Side-chain choices for a minibinder against a Streptomyces amidohydrolase

How can a small protein hold on to a surface that mixes open backbone, greasy side chains and charged groups? This site, on an amidohydrolase family protein from Streptomyces, presents all three. Covering it means displacing water from nonpolar patches without leaving polar groups short of partners.

The target sequence: MQPTRQVIRADRAFDGVRPLPGGLTVFVEDGRITGTEPGRAPAPEGWQVRDFPGATLLPGLVDMHCHLGADSHDGALERMATDEAARLEEVIDDSLGRQLAAGVTTVRALGDRDWTVVRRRDRARSTGTAGPPSPTIVAVGPPITTPDGHCAFMGGAARGERELRAAVRERAERGVDVVKVACRSPCTRTPSRPSNRPWTRAPTASSTAPASPPRAW

The starting binder, 66 residues long: QILGFGNGIMIVKLDPKKKRQTFEILLSNKPRTLVLETNDEGQIIKIEIYDKDGKLLASRSEDDAN

Structure prediction before any mutation:
Amino acid sequence: MQPTRQVIRADRAFDGVRPLPGGLTVFVEDGRITGTEPGRAPAPEGWQVRDFPGATLLPGLVDMHCHLGADSHDGALERMATDEAARLEEVIDDSLGRQLAAGVTTVRALGDRDWTVVRRRDRARSTGTAGPPSPTIVAVGPPITTPDGHCAFMGGAARGERELRAAVRERAERGVDVVKVACRSPCTRTPSRPSNRPWTRAPTASSTAPASPPRAW
Amino acid sequence: QILGFGNGIMIVKLDPKKKRQTFEILLSNKPRTLVLETNDEGQIIKIEIYDKDGKLLASRSEDDAN
């Protein structure tokens, strides 16, 4: 597989805090940002150049609270609970595509039925730039919750210390990025009284965007 | 928190005649409005995200950096 090397340049930029007068040049190798320079820096020999005159660069957006398996229609959580596995995978793929088109380059998926999101993340990591463009997925697996919790249908129900320890261990063994524990409903909220259970140290996923620009207009 | 900034990039083309421009986006599979405000030099000075009902969900501006 040949490495991909690109330079992306625009006349204006915003760094997440303040504007960068003169714009920005972004160096991308194999789908990862490897450097930036102020203004219009020359591309190294042999690199592909993508110039965007009149455009502004921003950091890609991070969606920190996303249920990829829930479509955007009413009743989405009920459908997520009952959809067949193949349908759930289609909803997840559609969600990723629409988020990327909107400028979201990282999603933190705080819900996952039956490890479907974790498997999708793993597939993206193994295919790299050869696969379809996608935001970076920060995965937690099924949220750990009480058996009567709103999100227990996802497969993370645990009661008592022994089951909680086993649930945390399973997530570590499956390589989730972050472990989510919810005390009650809704599963999308941080519990008001979190457990002092161990936190799994999540590997940092690359949050570089594919070479294609988002559809911001 | 619903929104942050990561290491990826987003590219927007702004109308230089407008100081405040809006874009329809999806966050958490829900429609949101992204608002970009620019100064007289066309540089982004403020970013806001609103829900479909007009509620401000997130904001970042140069003043927050002071």
């Amino acid at each position: 597989m040949q490495p991909t090397r690109q330079v992306i340049r625009a006349d204006r930029a915003f760094d997440g805090v303040r504007p960068l007068p003169g714009g920005l040049t972004v160096f991308v190798e194999d789908g990862r940002i490897t450097g930036t320079e102020p203004g219009r820096a020359p591309a190294p020999e042999g690199w592909q150049v993508r110039d965007f005159p009149g455009a502004t660069l921003l950091p890609g957006l991070v969606d920190m609270h996303c249920h990829l398996g829930a479509d955007s229609h009413d009743g989405a959580l009920e459908r997520m609970a009952t959809d067949e596995a193949a349908r759930l995978e289609e909803v997840i793929d559609d969600s990723l595509g629409r988020q990327l088109a909107a400028g979201v380059t990282t999603v933190r998926a705080l819900g996952d039925r039956d490890w479907t999101v974790v498997r999708r993340r793993d597939r993206a990591r193994s295919t790299g730039t050869a696969g379809p463009p996608s935001p970076t997925i920060v995965a937690v697996g099924p949220p750990i919750t009480t058996p009567d919790g709103h999100c227990a249908f996802m497969g993370g129900a645990a009661r008592g210390e022994r089951e909680l320890r086993a649930a945390v261990r399973e997530r570590a063994e499956r390589g989730v990025d972050v472990v989510k524990v919810a005390c009650r409903s809704p599963c999308t909220r941080t519990p008001s009284r979190p457990s002092n259970r161990p936190w799994t140290r999540a590997p940092t996923a690359s949050s570089t965007a594919p070479a294609s620009p988002p559809r911001a207009w | 928190q619903i929104l942050g900034f990561g290491n990826g990039i987003m590219i927007v083309k702004l109308d230089p005649k407008k100081k405040r421009q809006t874009f329809e986006i999806l966050l958490s599979n829900k429609p949101r409005t992204l608002v970009l405000e620019t100064n007289d030099e066309g540089q982004i000075i403020k970013i806001e995200i609103y829900d479909k009902d007009g509620k401000l969900l997130a904001s970042r501006s140069e003043d927050d950096a002071n």

At the start, the binder's first two strands make backbone hydrogen bonds along the target's T56 to V62 stretch, and its third strand lies beside a target helix. Each trial is compared with the incumbent, the best design so far. All structures and binding effects described here come from computation, and none has been measured.

1. What does V12→I do in the binder's second strand? It is expected to enhance affinity, and the variant becomes the incumbent. Both residues make a backbone hydrogen bond with target T56 and rest against target L58. Isoleucine's extra carbon may fill the space beside that leucine better, although the unchanged contacts do not establish this.

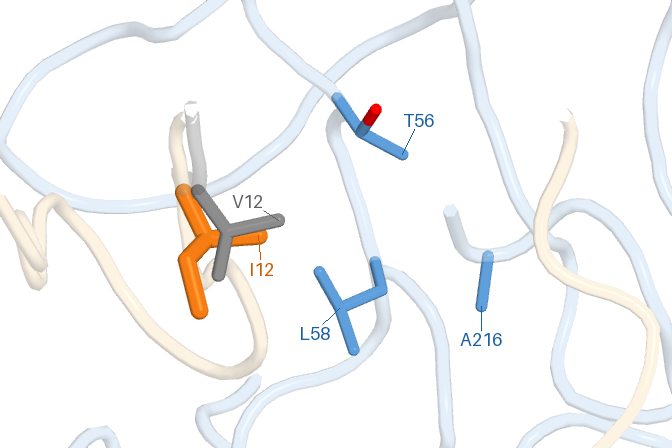
Binder V12→I beside target T56, L58 and A216, with the old side chain gray, the new one orange and target residues blue. These views use one predicted model apiece and draw its polar contacts as dashes; only those that persist from model to model count as bonds in the text.

2. How does L26→F fare in the third strand? Predicted binding is stronger, so the replacement is kept. Leucine lies against R98 of the target helix, whereas phenylalanine reaches both R98 and Q99. Nearby, binder N29 gains hydrogen bonds to target Q99 and the backbone of target L68. Closer engagement with Q99 is a plausible source of the gain.

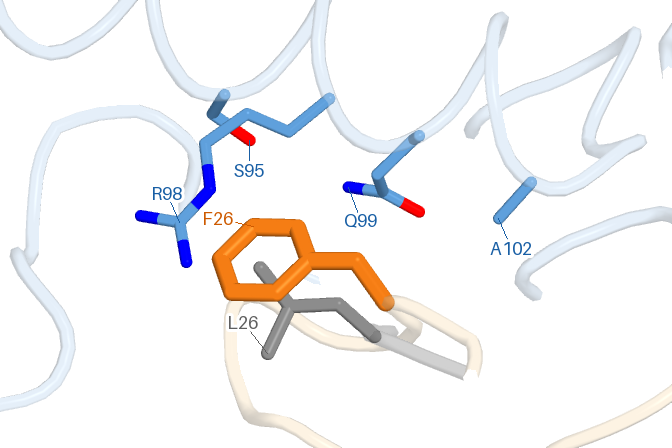
Binder L26→F with target S95, R98, Q99 and A102.

3. What if I9→F and I11→Y in the second strand come with I44→W in a loop? The variant is predicted to bind far worse, and the incumbent stays. Binder I9 had nestled against target V26, I33 and W217, binder I11 against target F52 and L57, and binder I44 against target F14, T56 and L58. The variant cannot be placed reliably on the target. The larger rings may overcrowd these nonpolar patches, but no single replacement can be blamed.

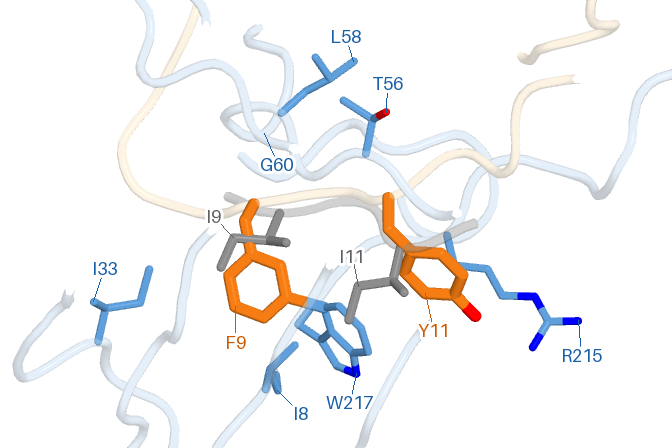
Binder I9→F and I11→Y among target I8, I33, T56, L58 and W217.

4. Does N7→P, in the loop between the first two strands, make a difference? Predicted affinity is about the same, and the incumbent is unchanged. Asparagine touches target T204, while proline touches target R201 instead. The loop appears to accept a more rigid residue without profiting from it.

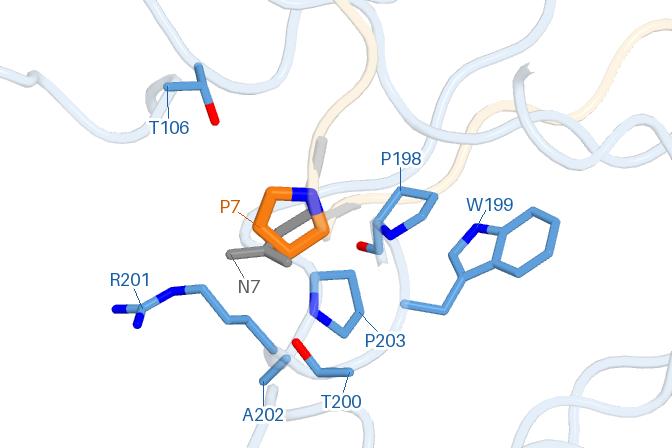
Binder N7→P near target T106 and the P198 to P203 stretch.

5. What comes of I11→V in the second strand? The variant scores about level with the incumbent and is not adopted. Valine meets target F52 and L57 just as isoleucine does, which suggests that the shorter branched side chain is enough for this patch.

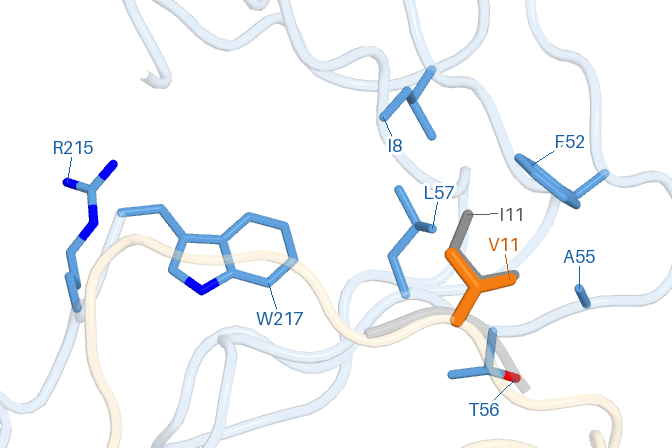
Binder I11→V with target I8, F52, L57 and W217.

6. How does the third strand respond to F23→M? Predicted binding is far weaker, so phenylalanine stays. Its ring lies against target P213 and P214, and with methionine the model settles on no dependable arrangement of the complex. Aromatic faces stack well on proline rings, and a flexible chain may be a poor substitute, whether at the interface or within the binder's own fold.

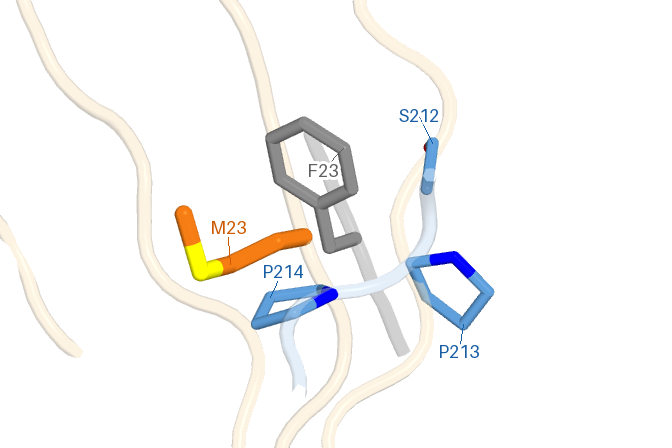
Binder F23→M, overlaid on the earlier design's pose, beside target S212, P213 and P214.

7. What happens when N7→P and I11→V are combined with E24→P in the third strand? The variant scores above the incumbent, and all three replacements are carried forward. Binder P7 now makes a backbone hydrogen bond to target T105, and binder V11 stays against target F52 and L57. Binder E24 had no steady partner, while P24 just grazes target A102; binder M10 loses its packing against target L58. Since the first two replacements were neutral separately, the gain may come from P24 or from the combination.

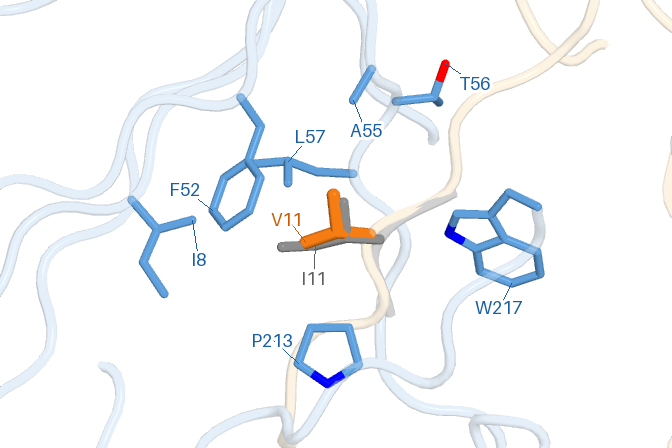
Binder I11→V with target F52, L57, P213 and W217.

8. What follows from G4→A in the first strand, L14→D in a loop and F26→T in the third strand? Together they are expected to reduce affinity, and none is kept. Binder A4 retains the backbone bond with target V62. Binder D14 forms a salt bridge with target R12 and hydrogen bonds to target T56, which leucine only brushed. However, binder F26 had covered target S72, S95, R98 and Q99, and threonine merely skims the helix. That loss may outweigh the new polar bonds, though the trial does not isolate it.

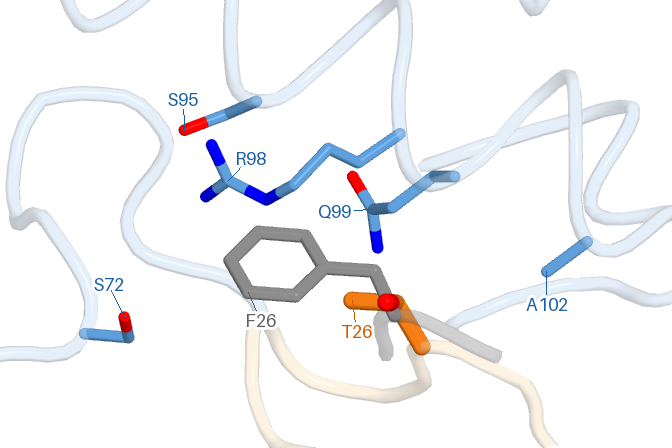
Binder F26→T with target S72, S95, R98, Q99 and A102.

9. What is the effect of I9→Y alone in the second strand? Predicted affinity is lower, and isoleucine remains. It sits against target V26 and I33, whereas tyrosine meets target I8, I33 and L57. The binder shifts, and despite some new packing, its I2 and G4 lose their backbone bonds with target M64 and V62. The ring seems to fit only at the expense of strand pairing.

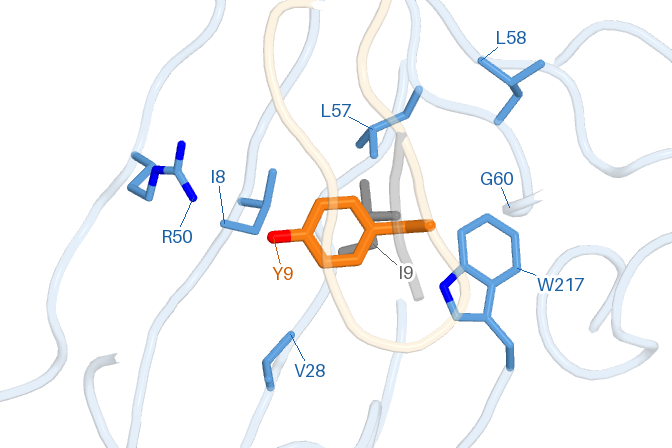
Binder I9→Y among target I8, V28, R50 and L57.

10. Where do F5→W in the first strand, F26→E in the third and E62→W in a loop leave the design? It scores far below the incumbent and is set aside. Binder W5 keeps phenylalanine's partners, target F14, G16, P59 and L61. Binder E26 trades broad packing for a salt bridge with target R98, while binder W62 gives up a salt bridge with target R18 to meet target F14 and V17. The binder also moves, and its S28 loses a hydrogen bond to target D63. Any of the replacements could contribute.

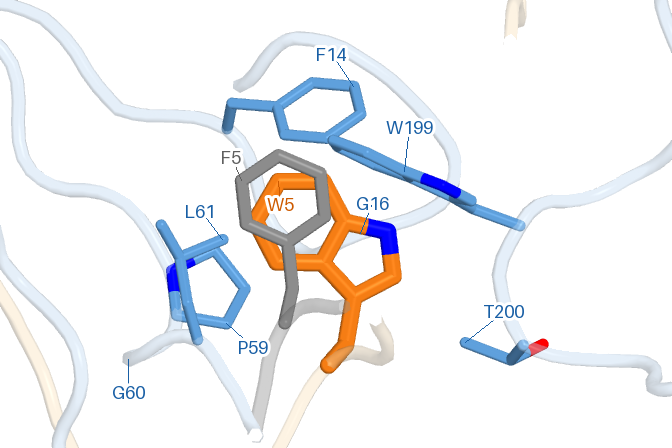
Binder F5→W with target F14, G16, P59 and L61.

11. Does Q1→L, at the binder's amino terminus, matter? The variant is predicted to bind far worse, so glutamine stays. Glutamine only brushes target M64, and leucine finds no lasting partner. The binder shifts, forming backbone bonds with target R215 and W217 while its F26 and N29 lose touch with target S95 and C66. The faint original contact does not explain so large an effect.

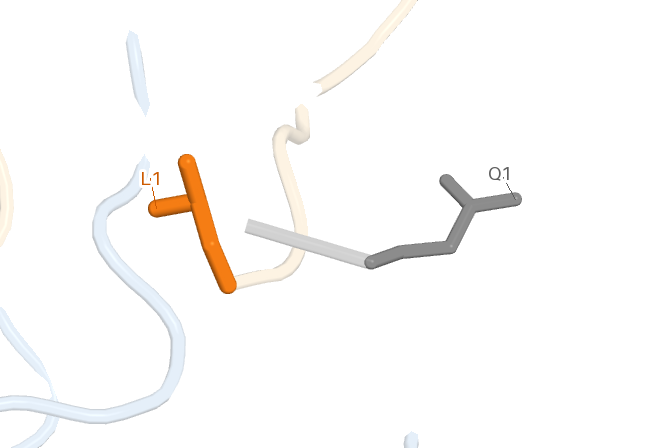
Binder Q1→L, with the old binder overlaid on the new pose and no target residue near enough to draw.

12. How does L27→N play out in the third strand? Predicted binding is weaker, and the incumbent holds. Leucine rests against target D63, and asparagine hydrogen-bonds to it, seemingly a natural match. Yet the binder is displaced, losing the contacts of its L3, P7 and F26 with target L61, T105 and S72, respectively. The new bond probably does not repay those losses.

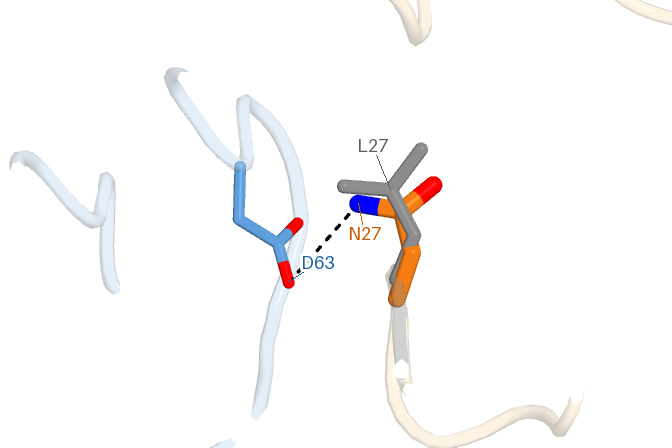
Binder L27→N beside target D63, with the old binder overlaid on the new pose.

13. What about V11→E in the second strand, with S28→N and I44→W in loops? Predicted affinity is far lower, and none is retained. No trustworthy placement emerges, so only the old contacts offer clues. Glutamate brings charge to where valine met the nonpolar target F52 and L57. Asparagine may disturb serine's hydrogen bonds to target D63 and H65, and tryptophan may crowd target F14, T56 and L58. Both trials containing I44→W fare badly, but neither tests it alone.

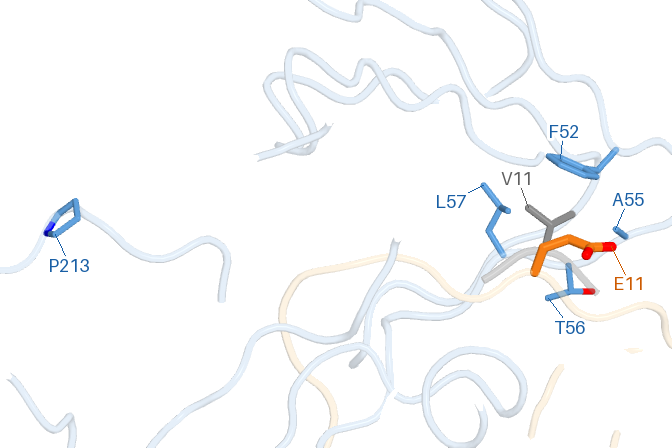
Binder V11→E with target F52, A55, T56 and L57.

14. What does F26→I bring to the third strand? The variant is predicted to bind better and becomes the incumbent. Isoleucine keeps the contact with target S72, gives up the ring's packing along the helix and makes a backbone hydrogen bond to target Q99. Binder I25 also reaches target V104 and binder M10 regains target L58, although some contacts lapse, including that of binder P7 with target T105. How this residue seats the strand may matter more than how much surface it covers.

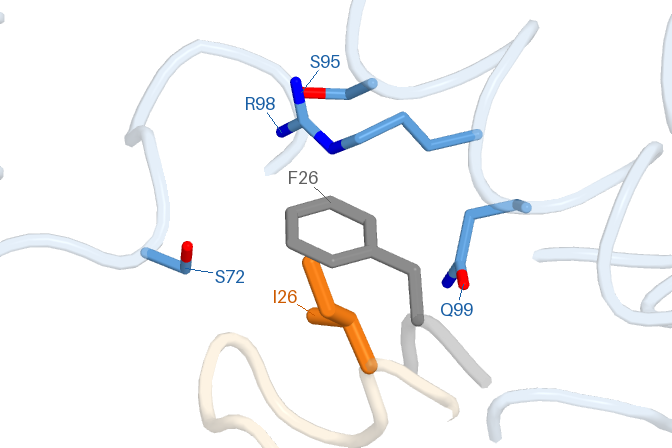
Binder F26→I with target S72, S95, R98 and Q99.

15. How does I9→W compare in the second strand? It is expected to reduce affinity and is not kept. Like tyrosine, tryptophan leaves target V26 and lies against target I8, I33 and L57. The binder again shifts, losing its backbone bonds with target V62 and M64. The repeated pattern points to bulk as the likely problem.

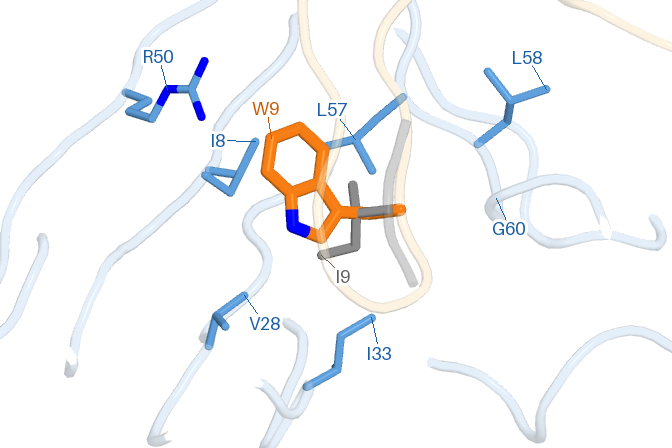
Binder I9→W among target I8, V28, I33 and L57.

The best design overall comes from trial 14. It carries N7→P, I11→V, V12→I, E24→P and L26→I relative to the start, its predicted binding is far stronger, and its interface is modelled with confidence.

Its sequence: QILGFGPGIMVIKLDPKKKRQTFPIILSNKPRTLVLETNDEGQIIKIEIYDKDGKLLASRSEDDAN

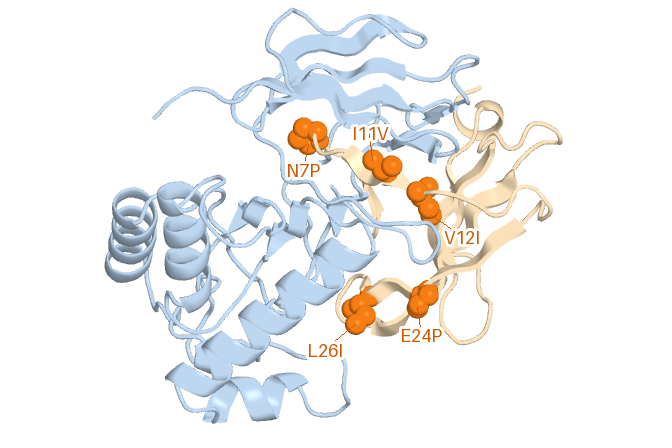
The whole final complex, with the target pale blue, the binder pale orange and side chains that differ from the start as orange spheres.

What, then, does this target want from a binder? The predictions favor backbone pairing from binder I2, G4, G6, G8, M10 and I12 along target T56 to M64, supported by nonpolar packing from binder L3, F5, M10 and I44. In the second strand they favor branched aliphatic side chains: isoleucine at 9 and 12, and valine or isoleucine at 11. In the third they prefer phenylalanine at 23, isoleucine at 26 and leucine at 27. Glutamine is preferred to leucine at position 1, and prolines at 7 and 24 are favored as a set with V11. The best design also keeps polar links from binder S28 to target D63 and from binder E62 to target R18.

The predictions disfavor large rings at binder position 9, methionine at 23 and asparagine at 27. On the less certain evidence of combined replacements, they also caution against glutamate at 11, threonine or glutamate at 26, and tryptophan at 44. In these models, a new hydrogen bond or salt bridge is no assurance of higher predicted affinity, and has to be weighed against the packing and pairing lost with it.